Target, an EthD domain-containing protein from a Dehalococcoidia bacterium: MEGRFSRSLLYVLTNCKDPSQDAQFNEWYNHTHLPDVVNSGLLQNPIRFVKATDSPDDQQPRYLATYESDSDDPARLMDEVTKMAVRLDELGRVHPAIDVAFVGMLRRIEGGYWSRSCNHKVNGVMAVFTNCSDPSRDEEFNHWFNDNHESDILSTGGFNADYRYEDINPQPDRGKYLALYESGIDPLKAEEMMDAHREWFVQNNRRTDLSRPVSRTVYRRIRPPV

Starting design, an 87-residue minibinder: VDKKVEKALDKLQDASAEFFKNYYATKDPKKRKRLLKKAIKKSKKLAKAIEKLIKKYPDEAEEELEFLKEVALNRAKRYKAKLKALQ

Folding the sequences together gives this model.
Amino acid sequence: MEGRFSRSLLYVLTNCKDPSQDAQFNEWYNHTHLPDVVNSGLLQNPIRFVKATDSPDDQQPRYLATYESDSDDPARLMDEVTKMAVRLDELGRVHPAIDVAFVGMLRRIEGGYWSRSCNHKVNGVMAVFTNCSDPSRDEEFNHWFNDNHESDILSTGGFNADYRYEDINPQPDRGKYLALYESGIDPLKAEEMMDAHREWFVQNNRRTDLSRPVSRTVYRRIRPPV
Amino acid sequence: VDKKVEKALDKLQDASAEFFKNYYATKDPKKRKRLLKKAIKKSKKLAKAIEKLIKKYPDEAEEELEFLKEVALNRAKRYKAKLKALQ
């Protein structure tokens, strides 16, 4: 993220169980939990986000935290992260209102990086989870995504970079592949600019029958400050 | 949308789509190597064409055209690596 080429991304989706504690929950997360995770020495460069939309029909978790690692053994890293989380809870350092909706250890996909060559700050992200609709054509799907689709999305002007990951332990309903689009502007504006090109992409055959979208969620950065 | 950017993107993506269609329609290594060599040459040619547009029209969507030139050069690099893996 932000021009870093880490091999692994820990992708954590959470809610606050008690809305009356939301401010206290975020204060704990930003100033106690993020430092505790970094001080473990397992993970680096944490960024927290809040869901940019507040639709009652949206079932996606409200908060995202991303953490980076250069570990070449993401399965072992995930085991150590799990042990660290247990120790923090045993020490009474975990907020009682936390609802951990998802924890994914994601490995970076080779060739799954595009950047508009500029110094970019991350104000937000569009997180897109996909599956390949035909597992026997997974190589073709990923090649199309890396070399055709990402450049189309970045060409709409709102996103500065894209990083692709695969979940090392994919769940059927979560999507195996993450495309994480970074924006230096309001990520809802960036998504709007992309969506304004939808009809163009359809008319010009810029889609594939191999892509099965699972979710698309827009997150605004809340920690560290931009 | 700048029309030069739109046209350059269309050429890049049409070339990519044609490559994917032909490459994944065959398992013959000799045909795949030939397709990769063609795709490398096409990608480099498109990068040069975009560079000429940048020079001819300075300050007209230069950032967008520089990005598309990078797309073309990165494809040539990726296809070259894929060709080497087949040899």

The starting design lays its first and third helices against a largely helical face of the target. On helix 1, Asp10 pairs with target Arg206, Gln13 and Ser16 make hydrogen bonds around Asn148, and Phe19, Phe20 and Tyr24 gather around His143. Helix 3 covers target Trp114 and its neighbors and forms salt bridges to Asp147 and Glu139. Throughout, residues numbered below 100 are the binder's and higher ones are the target's.

All structures are predictions, and every effect on binding is judged from a modelled interface rather than measured.

## Step 1

The swaps are p.Glu6Val, p.Gln13Leu, p.Phe19Ser and p.Arg78Asp. Glu6 grazes target Trp200, Gln13 hydrogen-bonds to Asn148, Ser151 and Asp152, Phe19 rests on His143, and Arg78 contacts Trp114 and Asp147.

The calculation strongly disfavors this variant and finds no reliable pose. Leucine cannot make glutamine's side-chain hydrogen bonds, and Asp78 would face the like-charged Asp147, so either could contribute.

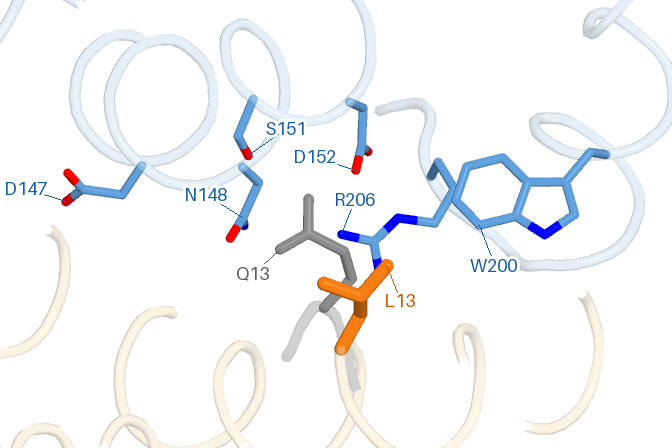
Position 13 in p.Gln13Leu near Asn148, Ser151 and Asp152, with the old side chain gray, the new one orange and target residues blue. These views use one predicted model apiece and draw its polar contacts as dashes; the text follows the consensus of the predictions, so the two can differ.

## Step 2

This step combines p.Val1Gln, p.Glu6Leu, p.Leu9Thr and p.Tyr24Asn. The first three original residues only brush the target, while Tyr24 lies against Glu140 and hydrogen-bonds to His143.

The modelled interface deteriorates sharply, leaving the binder's placement uncertain. Asparagine may be too short to replace the tyrosine, though that swap is not tested alone.

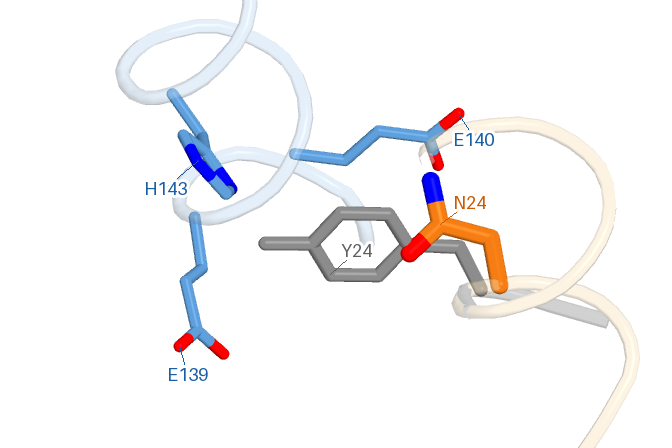
The p.Tyr24Asn swap, overlaid on the earlier pose, beside target Glu139, Glu140 and His143.

## Step 3

Here p.Glu6Arg replaces a residue at the edge of target Trp200, and p.Lys77Glu one with no lasting target contact.

The result is a better predicted binder and becomes the current lead. Arg6 and Leu9 both settle against Trp200, while Glu77 stays off the interface. Arginine's long, positive side chain plausibly suits the indole ring, but the two swaps cannot be separated.

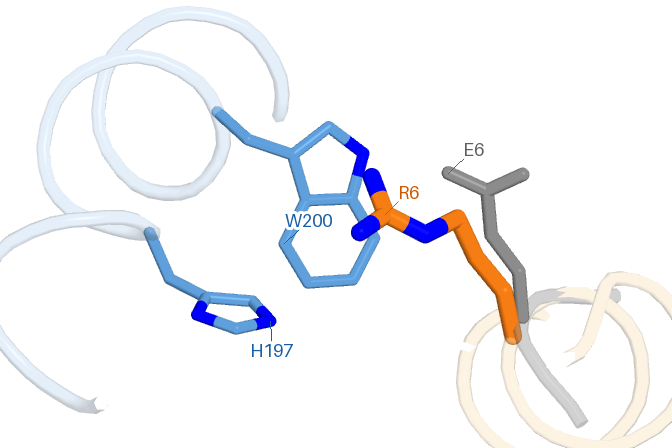
The p.Glu6Arg swap next to target His197 and Trp200.

## Step 4

Next come p.Ser16Leu, p.Ala17Thr, p.Phe67Leu and p.Arg78Leu. Ser16 hydrogen-bonds to target Asn148, which Ala17 skims. Phe67 sits among Ser115, Arg116, Ser151 and Leu154, and Arg78 reaches Gly111, Trp114 and Asp147.

This design is expected to be a much weaker binder than the current lead, and it has no dependable pose. Leucines at 16 and 78 remove polar partners for Asn148 and Asp147, a likely cost.

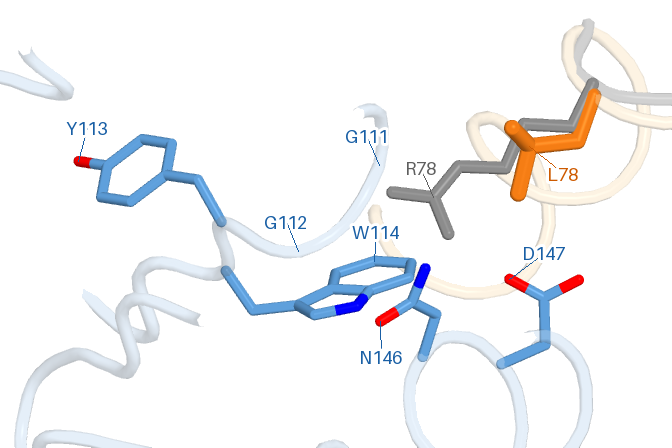
The p.Arg78Leu swap, superimposed on the earlier pose, near target Gly111, Trp114 and Asp147.

## Step 5

The swaps p.Arg6Ile and p.Phe67Asn alter the residue on target Trp200 and the ring beside Ser115 and Leu154.

The prediction is essentially unchanged, so the current lead stays. Ile6 still meets Trp200, and Asn67 hydrogen-bonds to the backbone of Leu154 and Phe159. The binder shifts, bringing Val1 onto Trp200 but breaking the Asp10–Arg206 salt bridge and some of Gln13's hydrogen bonds. Gains and losses appear to cancel.

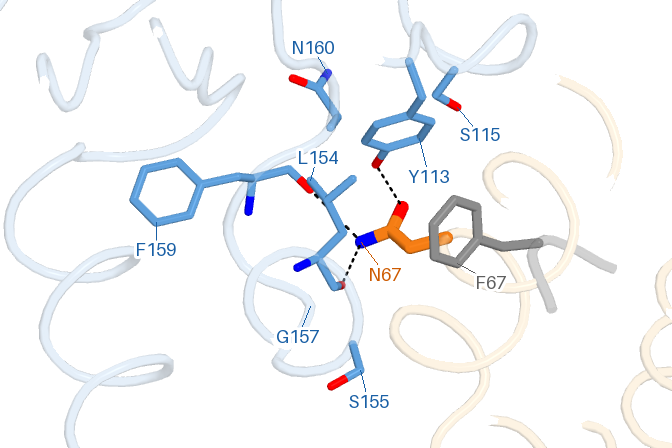
The p.Phe67Asn swap among target Ser115, Leu154 and Phe159.

## Step 6

This step pairs p.Gln13His with p.Val71Leu. Gln13 hydrogen-bonds to target Asn148, Ser151 and Asp152, and Val71 nestles against Trp114 and Ser151.

The pair gives a far poorer predicted binder. Leu71 keeps valine's partners, whereas His13 lies against Asn148 and Arg206 without any of glutamine's hydrogen bonds. The rigid ring probably cannot match the flexible amide's geometry, although leucine's extra bulk may also matter.

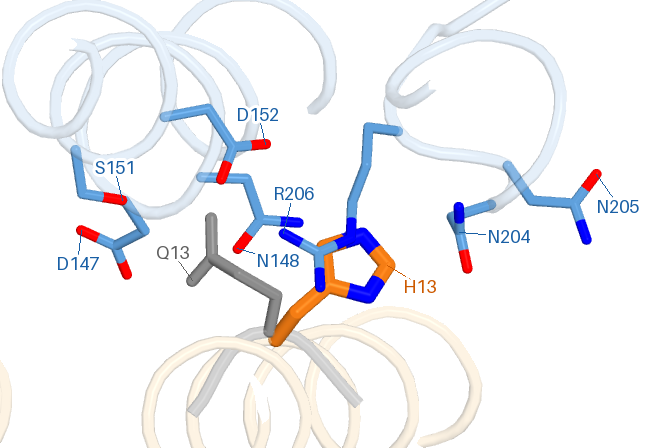
The p.Gln13His swap facing target Asn148, Ser151, Asp152 and Arg206.

## Step 7

With p.Arg6His and p.Leu68Glu, the step changes a residue resting on target Trp200 and one just reaching Ser155.

The calculation heavily disfavors the combination, and no convincing pose emerges. These modest contacts do not explain so large an effect; a charge at 68 might disturb the binder's own packing.

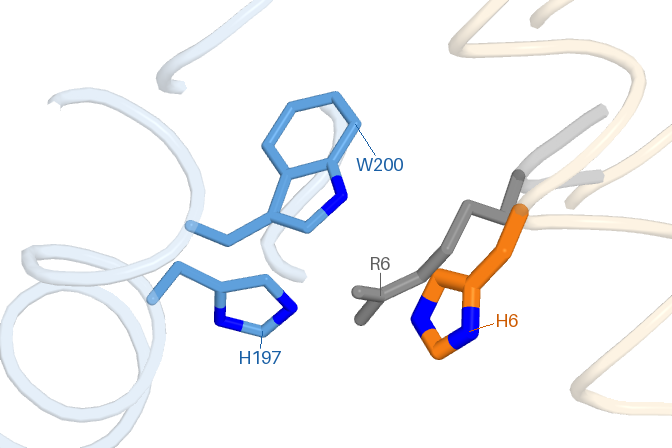
The p.Arg6His swap near target His197 and Trp200.

## Step 8

Both p.Glu64Asp and p.Arg78Asn shorten helix 3 side chains. Glu64 hardly reaches target Arg116, while Arg78 contacts Gly111 and Trp114 and pairs with Asp147.

The modelled interface improves, making this the current lead. Asp64 forms a salt bridge with Arg116, and Asn78 gives up arginine's wider contacts but hydrogen-bonds to Asp147. The new charge pair may outweigh that loss.

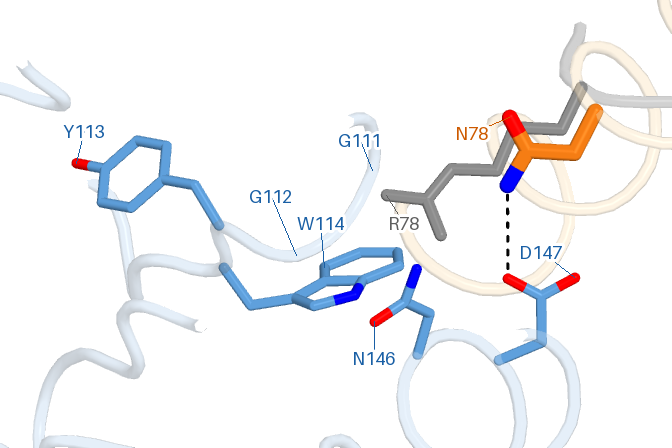
The p.Arg78Asn swap beside target Gly111, Trp114 and Asp147.

## Step 9

The swaps are p.Leu9Ala, p.Asp10Asn, p.Glu63Asn and p.Tyr79Trp. Asp10 forms a salt bridge with target Arg206. The rest make glancing contacts: Leu9 near Asp152, Glu63 near Arg116, and Tyr79 near His143.

A much weaker binder is expected, and its pose is unresolved. Neutralizing Asp10 is one plausible cause, and the size changes at 9 and 79 are others.

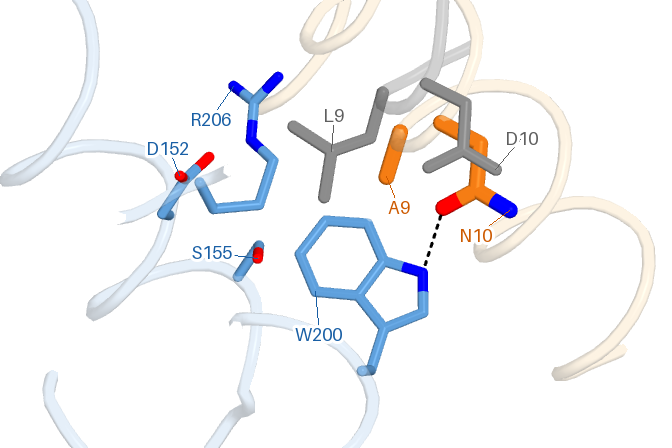
The p.Asp10Asn and p.Leu9Ala swaps near target Asp152, Trp200 and Arg206.

## Step 10

This step makes p.Tyr24His, p.Glu63Asp, p.Arg75Lys and p.Asn78Val. Tyr24 hydrogen-bonds to target Glu139 and His143, Glu63 grazes Arg116, and Arg75 and Asn78 both hydrogen-bond to Asp147.

The variant is strongly disfavored by the calculation, which cannot place it with confidence. Valine offers Asp147 no side-chain hydrogen bond, and histidine lacks tyrosine's reach, so both helices may lose their hold.

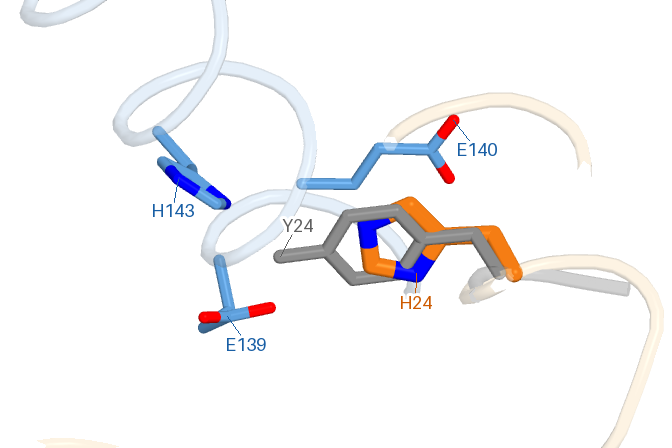
The p.Tyr24His swap, laid over the earlier pose, near target Glu139, Glu140 and His143.

## Step 11

Two phenylalanines enter through p.Asp10Phe and p.Leu68Phe. Asp10 pairs with target Arg206, and Leu68 brushes Ser155.

The modelled interface deteriorates badly. Phe68 adds no new contact, and Phe10 trades the salt bridge for packing on Trp200. Arg6 leaves that ring, and Gln13 loses its hydrogen bonds to Asn148 while picking up Trp200 and Arg206. Aromatic contact seems a poor exchange for the original polar network.

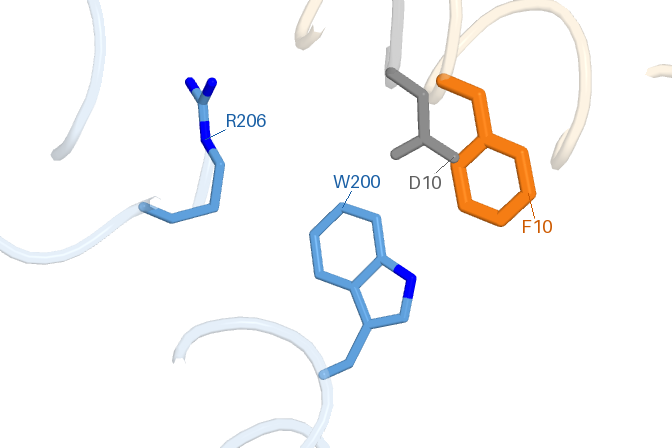
The p.Asp10Phe swap beside target Trp200 and Arg206.

## Step 12

Here the swaps are p.Tyr24Arg, p.Leu68Asn, p.Arg75Asn and p.Lys82Leu. Tyr24 and Lys82 both engage target Glu139 and His143, Leu68 skims Ser155, and Arg75 hydrogen-bonds to the Asp147 backbone.

This is a far poorer predicted binder, with no trustworthy pose. Arg24 might suit the nearby glutamates, but losing the tyrosine ring, Lys82's salt bridge and Arg75's reach together may be too much.

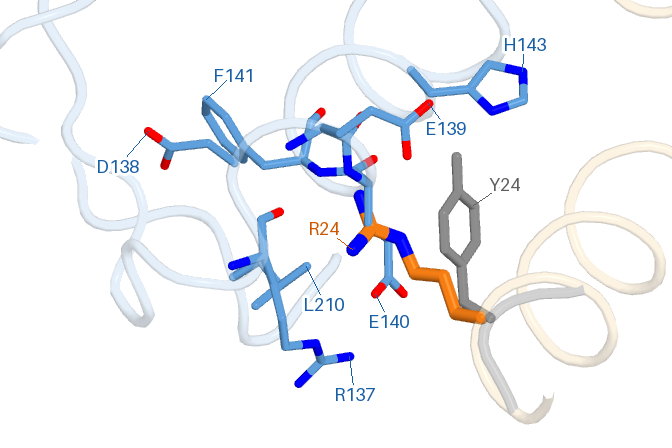
The p.Tyr24Arg swap, mapped onto the earlier pose, near target Glu139, Glu140 and His143.

## Step 13

The step brings p.Ser16Asn, p.Ala17Leu, p.Asn74Thr and p.Asn78Arg. Ser16 hydrogen-bonds to target Asn148, Ala17 has no consistent partner, Asn74 leans on Trp114, and Asn78 hydrogen-bonds to Asp147.

The calculation favors this design, which becomes the current lead. Asn16 keeps the hydrogen bond and joins Leu17 in packing around Asn148. Thr74 stays on Trp114, and the restored Arg78 regains Gly111, Trp114 and its salt bridge. Asp10 and Tyr79 add hydrogen bonds to Trp200 and His143, though Phe19 and Lys82 leave His143 and Gln13 loses one bond to Asn148. Fuller coverage of Asn148 and Trp114 may account for the shared gain.

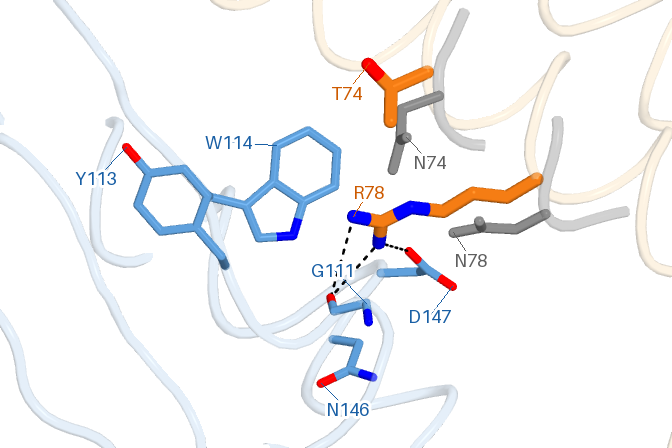
The p.Asn78Arg and p.Asn74Thr swaps near target Gly111, Trp114 and Asp147.

## Step 14

Two arginines change in p.Arg6Glu and p.Arg78His. Arg6 rests on target Trp200, and Arg78 contacts Gly111, Trp114 and Asp147.

The variant is expected to bind much more weakly. Glu6 still touches Trp200, and His78 keeps the same neighbors but loses the Gly111 backbone bond and has only a hydrogen bond to Asp147. The Asp10–Trp200 and Leu17–Asn148 contacts also disappear. Since Asn78 works without a salt bridge in step 8, its loss here is probably not the whole explanation.

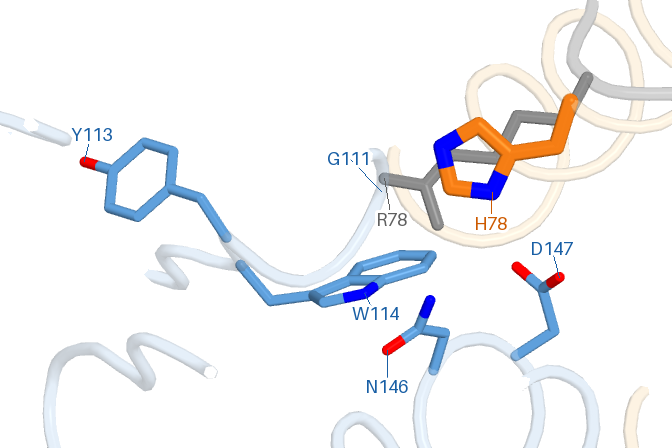
The p.Arg78His swap beside target Gly111, Trp114 and Asp147.

## Step 15

The swaps p.Leu9Phe and p.Thr74Met enlarge residues lying on target Trp200 and Trp114, respectively.

The modelled interface is much worse. Met74 remains on Trp114, but Phe9 lies against Ser151, Asp152 and Ser155 instead of Trp200. Arg6 loses Trp200, Asp10 loses its hydrogen bond there, and Val1 leaves His197, suggesting that the larger ring displaces the start of helix 1.

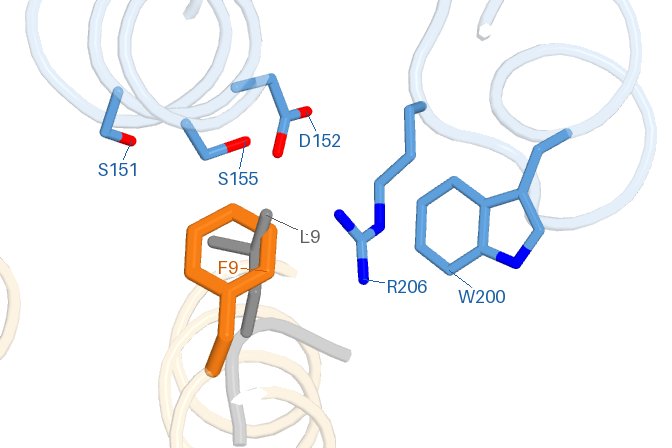
The p.Leu9Phe swap among target Ser151, Asp152, Ser155 and Trp200.

## What this target wants

The best design overall comes from step 13: VDKKVRKALDKLQDANLEFFKNYYATKDPKKRKRLLKKAIKKSKKLAKAIEKLIKKYPDEAEEDLEFLKEVALTRAERYKAKLKALQ

It carries p.Glu6Arg, p.Ser16Asn, p.Ala17Leu, p.Glu64Asp, p.Asn74Thr and p.Lys77Glu. Its modelled interface is confident, and it is a far better predicted binder than the start.

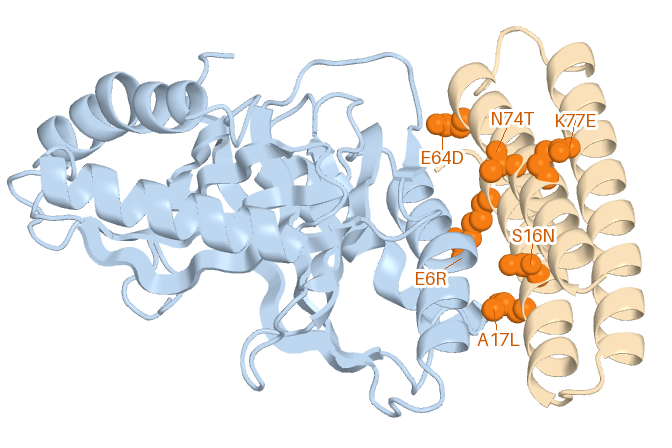
The final complex, with the target pale blue, the binder pale orange and side chains that differ from the start as orange spheres.

Because swaps come in groups, preferences at single positions remain inferences. On helix 1, the predictions favor Arg6 and Leu9 against target Trp200, an acid at 10 for Arg206, and glutamine at 13 for Asn148, Ser151 and Asp152. They also favor a small hydrogen-bonding residue at 16 and leucine at 17 around Asn148, with aromatic Phe20 and Tyr24 retained at His143.

On helix 3, they favor Asp64 opposite Arg116, compact Val71 and Thr74 on Trp114, and positive side chains at 75, 78 and 82 toward Asp147 and Glu139. Asparagine can serve at 78, and also at 67 alongside Ile6, in a shifted pose.

The predictions argue against combinations that put aromatic bulk at 9 or 10, replace Gln13, Tyr24 or Leu68, or place an acidic or purely hydrophobic side chain at 78.